# Mutating a minibinder against a Caulobacteraceae SRPBCC protein

The surface covered by this binder consisted mostly of β-strands and adjoining loops on an SRPBCC domain-containing protein from Caulobacteraceae, with hydrophobic and charged side chains lying close together. The binder was a 75-residue design with three helices. All structures and outcomes described here came from computation, and none was measured experimentally.

Target sequence, possibly a single domain of the protein: MAFRVEYRIGIKATSDAIWEVLSDLEFWGTWNPIHPKASGKIGIGQPLALRETIPGLPERDFNATVVEWVPRQQLIWAEKRGFMSRSVRYFEIEELDPGSCIFAIGEIFEGALGEVEGKRTKRVRKAAFEQLAEALRAKVEA

Starting binder: DSAIRRFFRRRRRLRRRRRRKIRRILRRYRKKGGSAASVDALIDAIFDYLYPDSDDPDDDFDEYLDDLEDEAADD

Co-folded model of the target and the binder:
């Protein structure tokens, strides 16, 4: 069984505008409070290099692999976190009406040790996802 | 992993169903003579339900959308 953390937010912008900011990994450090560094190419199987700064957790650098992506809709990456510990991070954009979208950010923790880590850190990770989502909204709505 | 793929497949289907429902609600509001401002206010109300503090936030949101759809159908 897997454990999931997610935050959703409404954004008064087009899916194109949201995607333009979200997909430009090298510029994440200018707005993204939990990923001050990000690089790589968005393509199935492509590696990403990321820095993670979540209040309440140690700062870390990690590599992820893009599992799936759809322009203006979805970016999904997978990370092998350690022994029996894996996770899948997703970003989703759902356009309701022109200029109005639901944005979701979440992470699924897999493996016996991954699920324990996810459950133990749920509160701080959800707060971090909220910060990311609010920053993205502020960026695209400005 | 096949469990992860099934999760995202089911989730994609759910999102498509929700989007169709919401667009139907907005279309009916416009048909009833709703202004751009009133449609925008309805979108804001929908956004307010994205943050349910409950054990099952997806069910609460879907229930709210069902209520909105019923109200829109009561022409």
């Amino acid at each position: 069984m897997a454990f999931r953390v997610e935050y959703r937010i409404g954004i008064k912008a087009t899916s194109d505008a949201i995607w333009e900011v979200l997909s430009d990994l090298e510029f994440w450090g200018t707005w993204n409070p939990i990923h001050p560094k990000a690089s790589g190419k968005i393509g199935i199987g492509q590696p990403l290099a990321l820095r993670e700064t979540i209040p309440g957790l140690p700062e870390r650098d990690f590599n992820a692999t893009v599992v799936e992506w759809v322009p203006r809709q979805q970016l999904i990456w997978a990370e092998k976190r350690g022994f029996m510990s894996r996770s899948v991070r997703y970003f989703e954009i759902e356009e309701l009406d022109p200029g109005s979208c639901i944005f979701a950010i979440g992470e699924i923790f897999e493996g016996a040790l991954g699920e324990v880590e996810g459950k133990r850190t749920k509160r701080v990770r959800k707060a971090a996802f909220e910060q990311l989502a609010e920053a993205l909204r502020a960026k695209v709505e400005a | 992993d096949s469990a992860i793929r099934r999760f995202f497949r089911r989730r994609r289907r759910l999102r498509r169903r929700r989007r169709r429902k919401i667009r139907r609600i907005l279309r009916r509001y416009r048909k009833k003579g709703g202004s751009a401002a009133s449609v925008d206010a309805l979108i804001d109300a929908i956004f307010d339900y994205l943050y349910p503090d409950s054990d099952d936030p997806d069910d609460d949101f879907d229930e709210y959308l069902d209520d909105l759809e019923d109200e829109a159908a009561d022409d």

At each step, a script mutated the parent sequence, meaning the best design up to then, and the variant was compared with it. Mutated residues always belong to the binder.

## Step 1: Ser54 to Asp

Ser54, in the loop after helix 2, had no consistent contact with the target. With Asp there, the design was expected to be a weaker binder. Asp54 found no lasting partner either, and the contacts did not explain the loss.

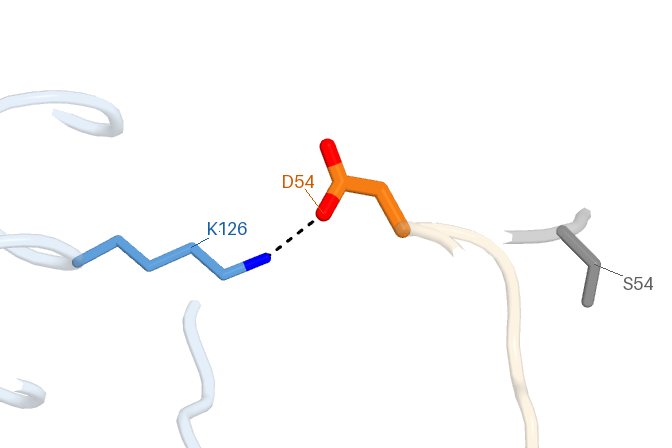
Ser54 to Asp near target Lys126, with the old side chain gray, the new one orange and target residues blue. Throughout, dashed lines are the polar contacts of just the one model drawn; the discussion ignores those that don't recur across predictions.

## Step 2: Phe7 to Val and Arg11 to Val

In helix 1, Phe7 lay against target Arg4 and Ile108. Arg11 formed salt bridges with target Glu6 and Glu92 and touched Tyr90, though it also sat near Arg4. The double mutant was expected to be a much weaker binder, and no reliable complex emerged. Valine is short, uncharged and poorly suited to helices, so either mutation could have been responsible.

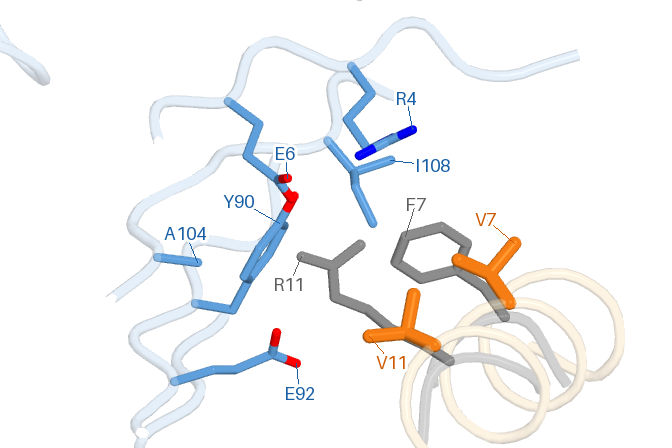
Phe7 to Val and Arg11 to Val, with target Arg4, Glu6, Tyr90, Glu92 and Ile108.

## Step 3: Phe47 to Trp and Tyr51 to Arg

On helix 2, Phe47 covered target Gly10, Ile11, Lys12 and Cys101, while Tyr51 rested on target Tyr7 and Ile9. A weaker binder was expected from this pair. Trp47 stayed on the same patch, trading Cys101 for Ser100, but Arg51 had no stable partner and binder Asp40 lost its salt bridge to target Lys12. The larger ring may have nudged the helix, although the two mutations were not separated.

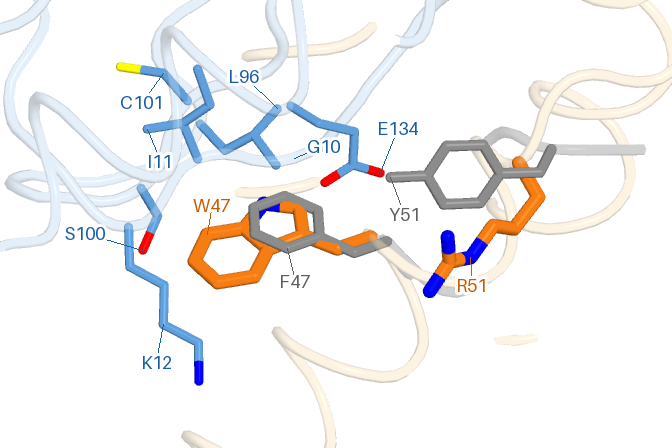
Phe47 to Trp and Tyr51 to Arg, with target Gly10, Ile11, Lys12, Ser100 and Cys101.

## Step 4: Ala3 to Pro, Arg18 to Leu and Leu50 to Ala

Ala3 made no regular contact, Arg18 sat near the like-charged target Arg8, and Leu50 leaned on target Ile9 and Ile102. The result was expected to be a far weaker binder, and it could not be placed with confidence. Shortening Leu50 plausibly removed hydrophobic packing, but the other mutations may have contributed.

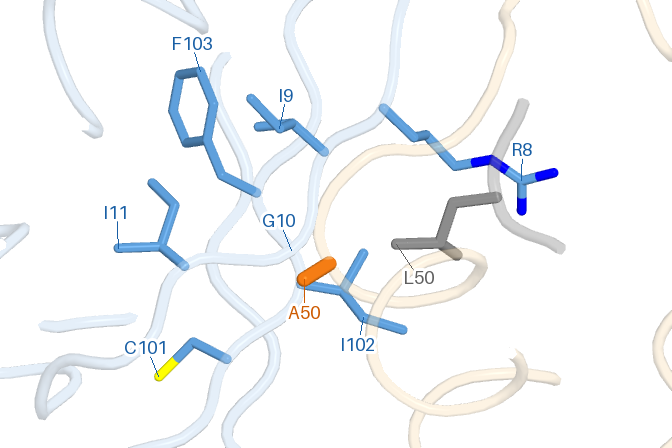
Leu50 to Ala, with target Ile9 and Ile102.

## Step 5: Arg15 to Ser, Phe47 to His and Phe61 to Leu

Arg15 paired with target Glu92 and touched Glu94, Phe47 occupied the patch around target Gly10, and Phe61 in helix 3 met target Ile102. Together, the mutations were expected to give a much weaker binder. The binding mode became uncertain, perhaps because a salt bridge and two aromatic contacts were disturbed at once.

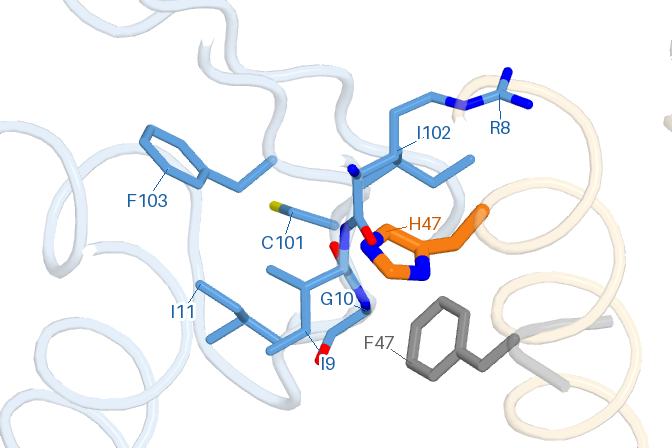
Phe47 to His, with target Gly10, Ile11 and Cys101.

## Step 6: Phe8 to Leu, Asp40 to Leu and Asp44 to Glu

Phe8 sat among target Ile76, Val88, Tyr90 and Ile108, and both aspartates formed salt bridges with target Lys12. This variant was expected to be a much weaker binder and had no dependable pose. Leucine may have covered the hydrophobic patch less fully than the ring, or the altered charge pairing at Lys12 may have mattered.

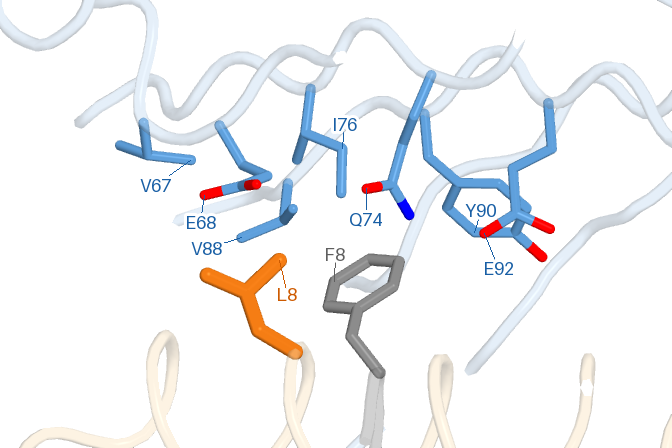
Phe8 to Leu, with target Ile76, Val88 and Tyr90.

## Step 7: Arg18 to Gln, Leu42 to Val and Asp55 to Ala

Arg18 lay close to target Arg8, while Leu42 in helix 2 and Asp55 in the following loop had no lasting target contacts. The triple mutant was expected to be a stronger binder and became the parent sequence. None of the new side chains held a contact, but binder Arg19 gained a salt bridge with target Glu94. Neutral Gln18 may have relieved repulsion, though binder Arg15 now approached Arg8 and no single mutation could be credited.

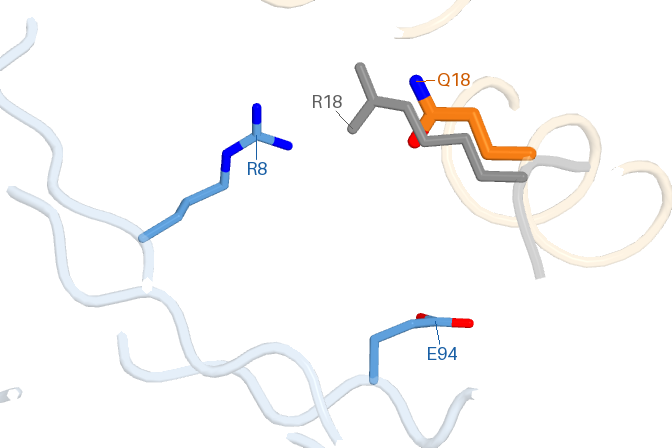
Arg18 to Gln, with target Arg8 and Glu94.

## Step 8: Arg13 to Gly

Arg13, within helix 1, did not consistently touch the target. The glycine variant was expected to be a far weaker binder, with no trustworthy complex. Glycine makes a backbone more flexible, so it probably destabilized the helix that presented Phe7, Phe8 and Arg11.

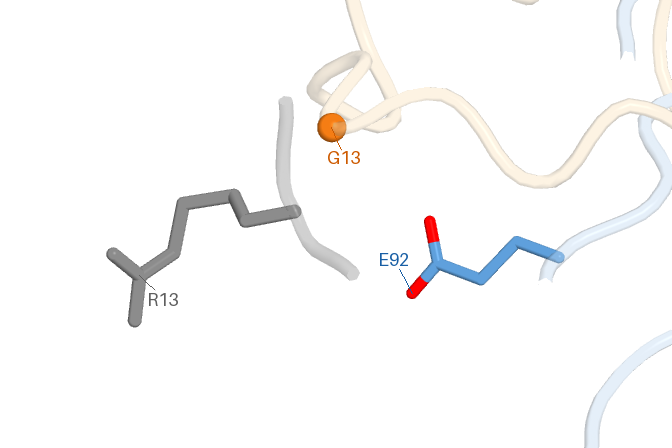
Arg13 to Gly, with target Glu92.

## Step 9: Arg11 to Ala and Leu50 to Phe

Arg11 bridged target Glu6 and Glu92 and lay against Tyr90, and Leu50 contacted target Ile9 and Ile102. A much weaker binder was expected, and its position on the target was unresolved. As in step 2, losing the salt bridges of Arg11 was a plausible cause, but a ring at position 50 may also have fitted badly.

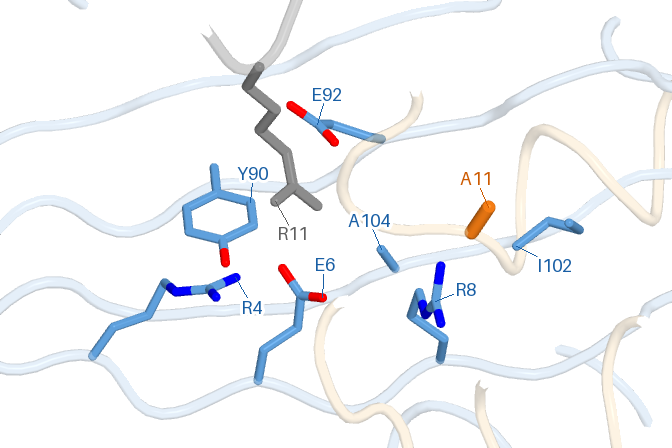
Arg11 to Ala, with target Glu6, Tyr90 and Glu92.

## Step 10: Ala3 to His

Ala3, near the start of helix 1, only grazed target Glu110. The mutant was expected to be about as strong a binder as the parent sequence, which was retained. His3 also just brushed Glu110, suggesting that this side chain lay at the margin of the interface.

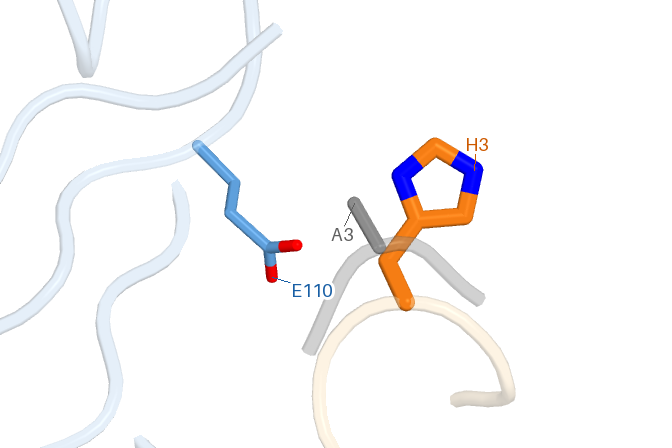
Ala3 to His, with target Glu110.

## Step 11: Ile46 to Met, Tyr51 to Pro and Asp58 to Glu

Ile46 lightly touched target Leu96, Tyr51 packed and hydrogen-bonded with target Tyr7 and Arg8, and Asp58 sat near the like-charged target Glu6. The combination was expected to be a far weaker binder. No convincing pose was found. Proline lacks the amide hydrogen needed for helical bonding and may have distorted helix 2, although it was not tried alone.

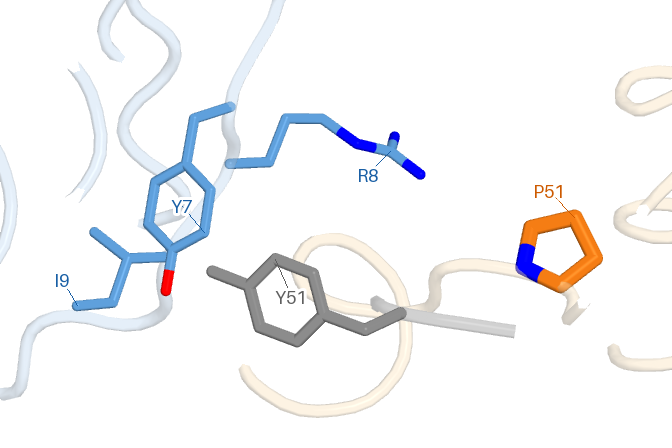
Tyr51 to Pro, with target Tyr7, Arg8 and Ile9.

## Step 12: Phe47 to Asn and Leu50 to Trp

In this parent sequence, Phe47 touched target Gly10, Ile11, Lys12, Leu96, Ser100 and Cys101, and Leu50 still met Ile9 and Ile102. Replacing both was expected to make a much weaker binder. Asn47 only skimmed target Ile9 and Gly10, and Trp50 held no contact. Helix 2 had apparently lost much of its hydrophobic hold.

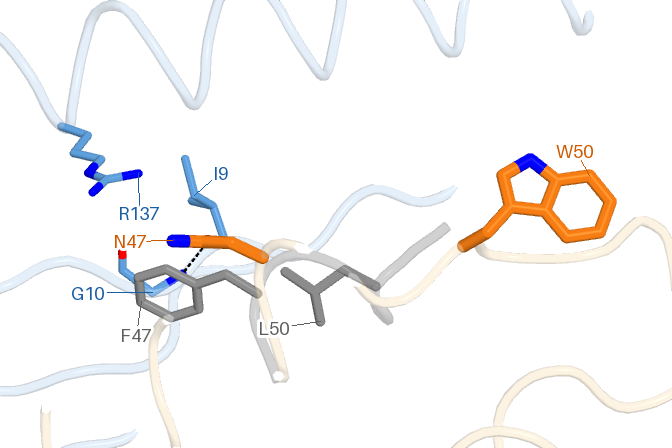
Phe47 to Asn and Leu50 to Trp, with target Ile9, Gly10 and Arg137.

## Step 13: Phe47 to Ser

Phe47, spanning the patch from target Gly10 to Cys101, was mutated alone. The serine variant was expected to be a far weaker binder. The pose moved, Ser47 hydrogen-bonded to target Arg8 and touched Ile102, and helix 1 lost contacts with target Val88 and Ile108. This suggested that the ring helped to position the whole binder.

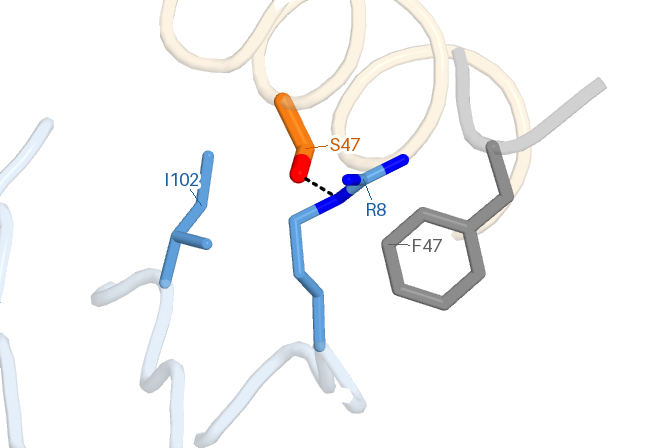
Phe47 to Ser, with target Arg8 and Ile102.

## Step 14: Ile4 to Ala

Ile4, early in helix 1, contacted target Val88, Ile108 and Glu110. Trimming it was expected to yield a stronger binder, and this variant became the parent sequence. Ala4 still touched Val88, and its backbone now hydrogen-bonded to Glu110. Binder Asp58 also formed a salt bridge with target Arg8. The small side chain probably let the helix end, with its free amide groups, settle against the carboxylate of Glu110.

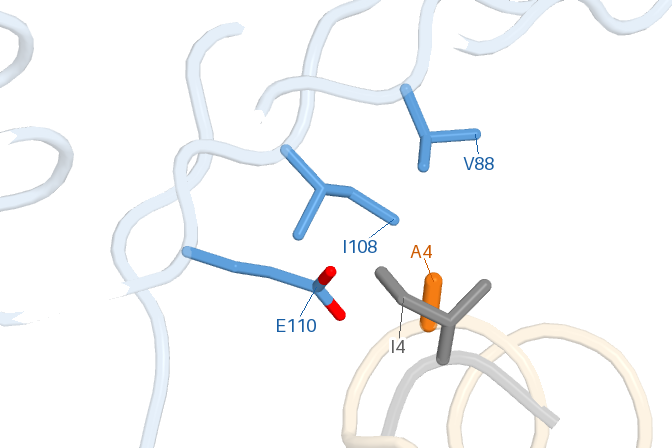
Ile4 to Ala, with target Val88, Ile108 and Glu110.

## Step 15: Leu26 to Trp and Tyr51 to Arg

Leu26, late in helix 1, lay against target Asp97, and Tyr51 rested on target Tyr7 and Ile9. The pair was expected to be a stronger binder and was carried forward. Trp26 hydrogen-bonded to the backbone of target Leu96, something a leucine side chain cannot do. Elsewhere, binder Ile46 packed against Leu96 and binder Asp53 paired with target Lys126. Arg51 lay near the like-charged target Arg137, so Trp26 seemed the likelier source of the gain, although it was not tested alone.

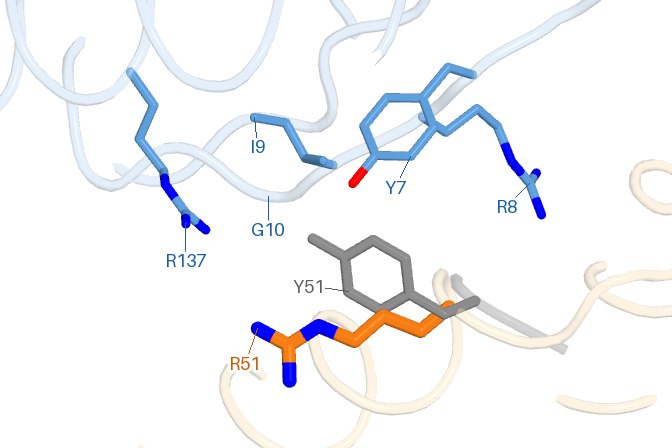
Tyr51 to Arg, with target Tyr7, Ile9 and Arg137.

## Step 16: Ile22 to Val, Phe47 to Trp and Ser54 to Asp

Ile22 made slight contact with target Leu96, Phe47 filled its usual patch, and Ser54 had no regular partner. These mutations were expected to produce a much weaker binder. Val22 and Asp54 added no contacts, but the binder shifted, Trp47 ended up on target Arg8, and Trp26 lost its hydrogen bond. Together with step 3, this hinted that tryptophan was too bulky at position 47.

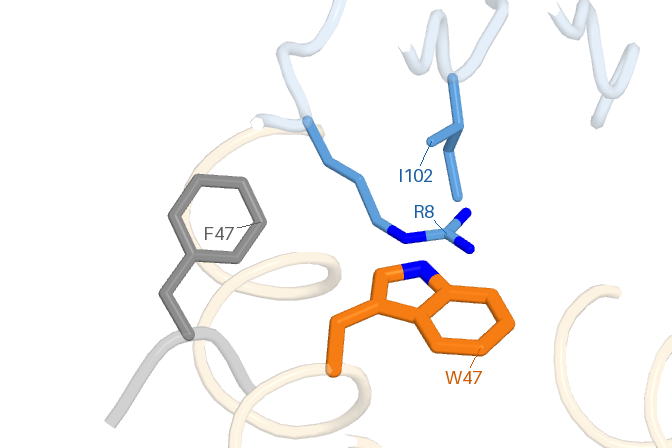
Phe47 to Trp, with target Arg8 and Ile102.

## Step 17: Phe47 to Tyr

This mutation added only a hydroxyl to the ring that lay across target Gly10, Ile11, Lys12, Leu96, Ser100 and Cys101. The variant was expected to be a weaker binder. Tyr47 kept those contacts except Ser100 and hydrogen-bonded to the backbone of Ile11 and Cys101. The new bonds may not have repaid the cost of burying a polar group in a snug site.

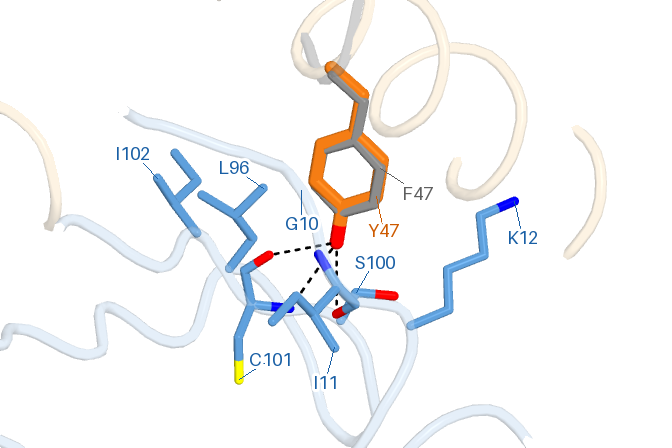
Phe47 to Tyr, with target Gly10, Ile11, Ser100 and Cys101.

## Step 18: Ala3 to Pro and Ser54 to Asp

The backbone of Ala3 now hydrogen-bonded to target Glu110, while Ser54 remained without a partner. A weaker binder was expected from the two mutations. Pro3 touched target Ala2 but, lacking an amide hydrogen, could not keep the bond to Glu110. Asp54 formed salt bridges with target Lys122 and Lys126, yet it had been unfavorable alone in step 1, so either mutation could have been at fault.

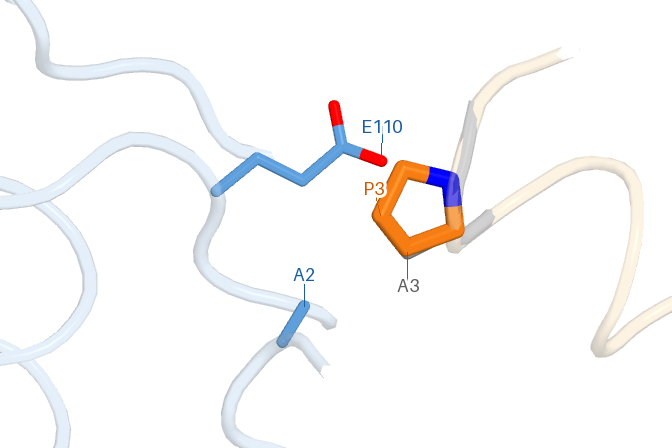
Ala3 to Pro, with target Ala2 and Glu110.

## Step 19: Ile46 to Val and Ser54 to Asp

Ile46 packed against target Leu96, and Ser54 had no persistent contact. The variant was expected to be a far weaker binder. Val46 no longer reached Leu96, binder Trp26 and Phe47 lost their contacts with it too, and Asp54 only grazed target Lys126. The shorter side chain may have loosened the cluster around Leu96, though Asp54 could have shared the blame.

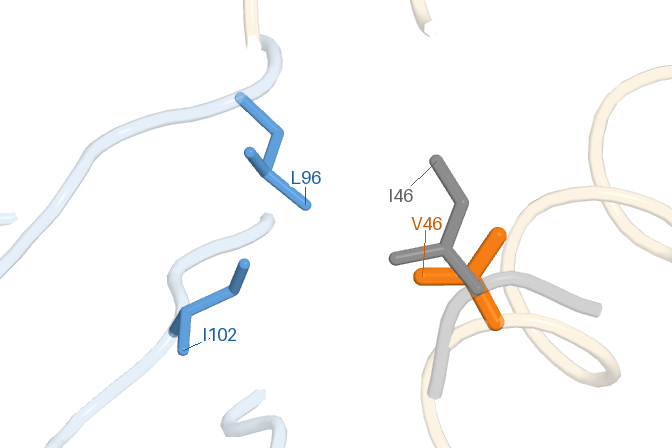
Ile46 to Val, with target Leu96 and Ile102.

## The resulting design

The best design came from step 15 and carried Ile4 to Ala, Arg18 to Gln, Leu26 to Trp, Leu42 to Val, Tyr51 to Arg and Asp55 to Ala. It was expected to be a much stronger binder than the starting design, and its interface was predicted with confidence.

Final binder: DSAARRFFRRRRRLRRRQRRKIRRIWRRYRKKGGSAASVDAVIDAIFDYLRPDSADPDDDFDEYLDDLEDEAADD

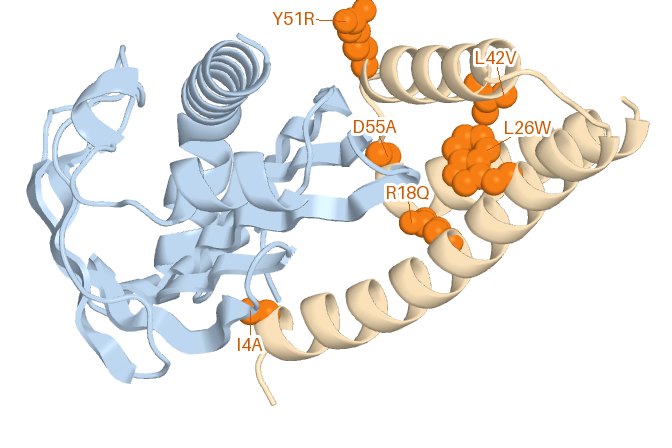
The whole final complex, with the target pale blue, the binder pale orange and side chains that differ from the start as orange spheres.

## What the predictions favored on this target

The clearest preference was for phenylalanine at binder position 47, over target Gly10, Ile11 and Cys101. Every variant with a smaller, larger or more polar residue there fared worse. Good designs also kept Leu50 and Phe61 on target Ile102, Ile46 on Leu96, and Phe7 and Phe8 on the patch around Tyr90 and Ile108, although these were only mutated in combinations.

At the start of helix 1, the predictions favored a small residue at position 4 and backbone amides free to bond with target Glu110. Further along, the best design had tryptophan at position 26, bonded to the backbone of target Leu96. Its charges largely complemented the surface, with binder Arg11 facing Glu6 and Glu92, Arg19 facing Glu94, Arg30 facing Asp97, Asp44 facing Lys12, Asp53 facing Lys126 and Asp58 facing Arg8. Position 18, near target Arg8, was neutral.

The predictions disfavored glycine within helix 1, even away from the interface, as well as every variant containing a new proline or Asp54. Extra hydrogen bonds or salt bridges did not by themselves make for a stronger predicted binder.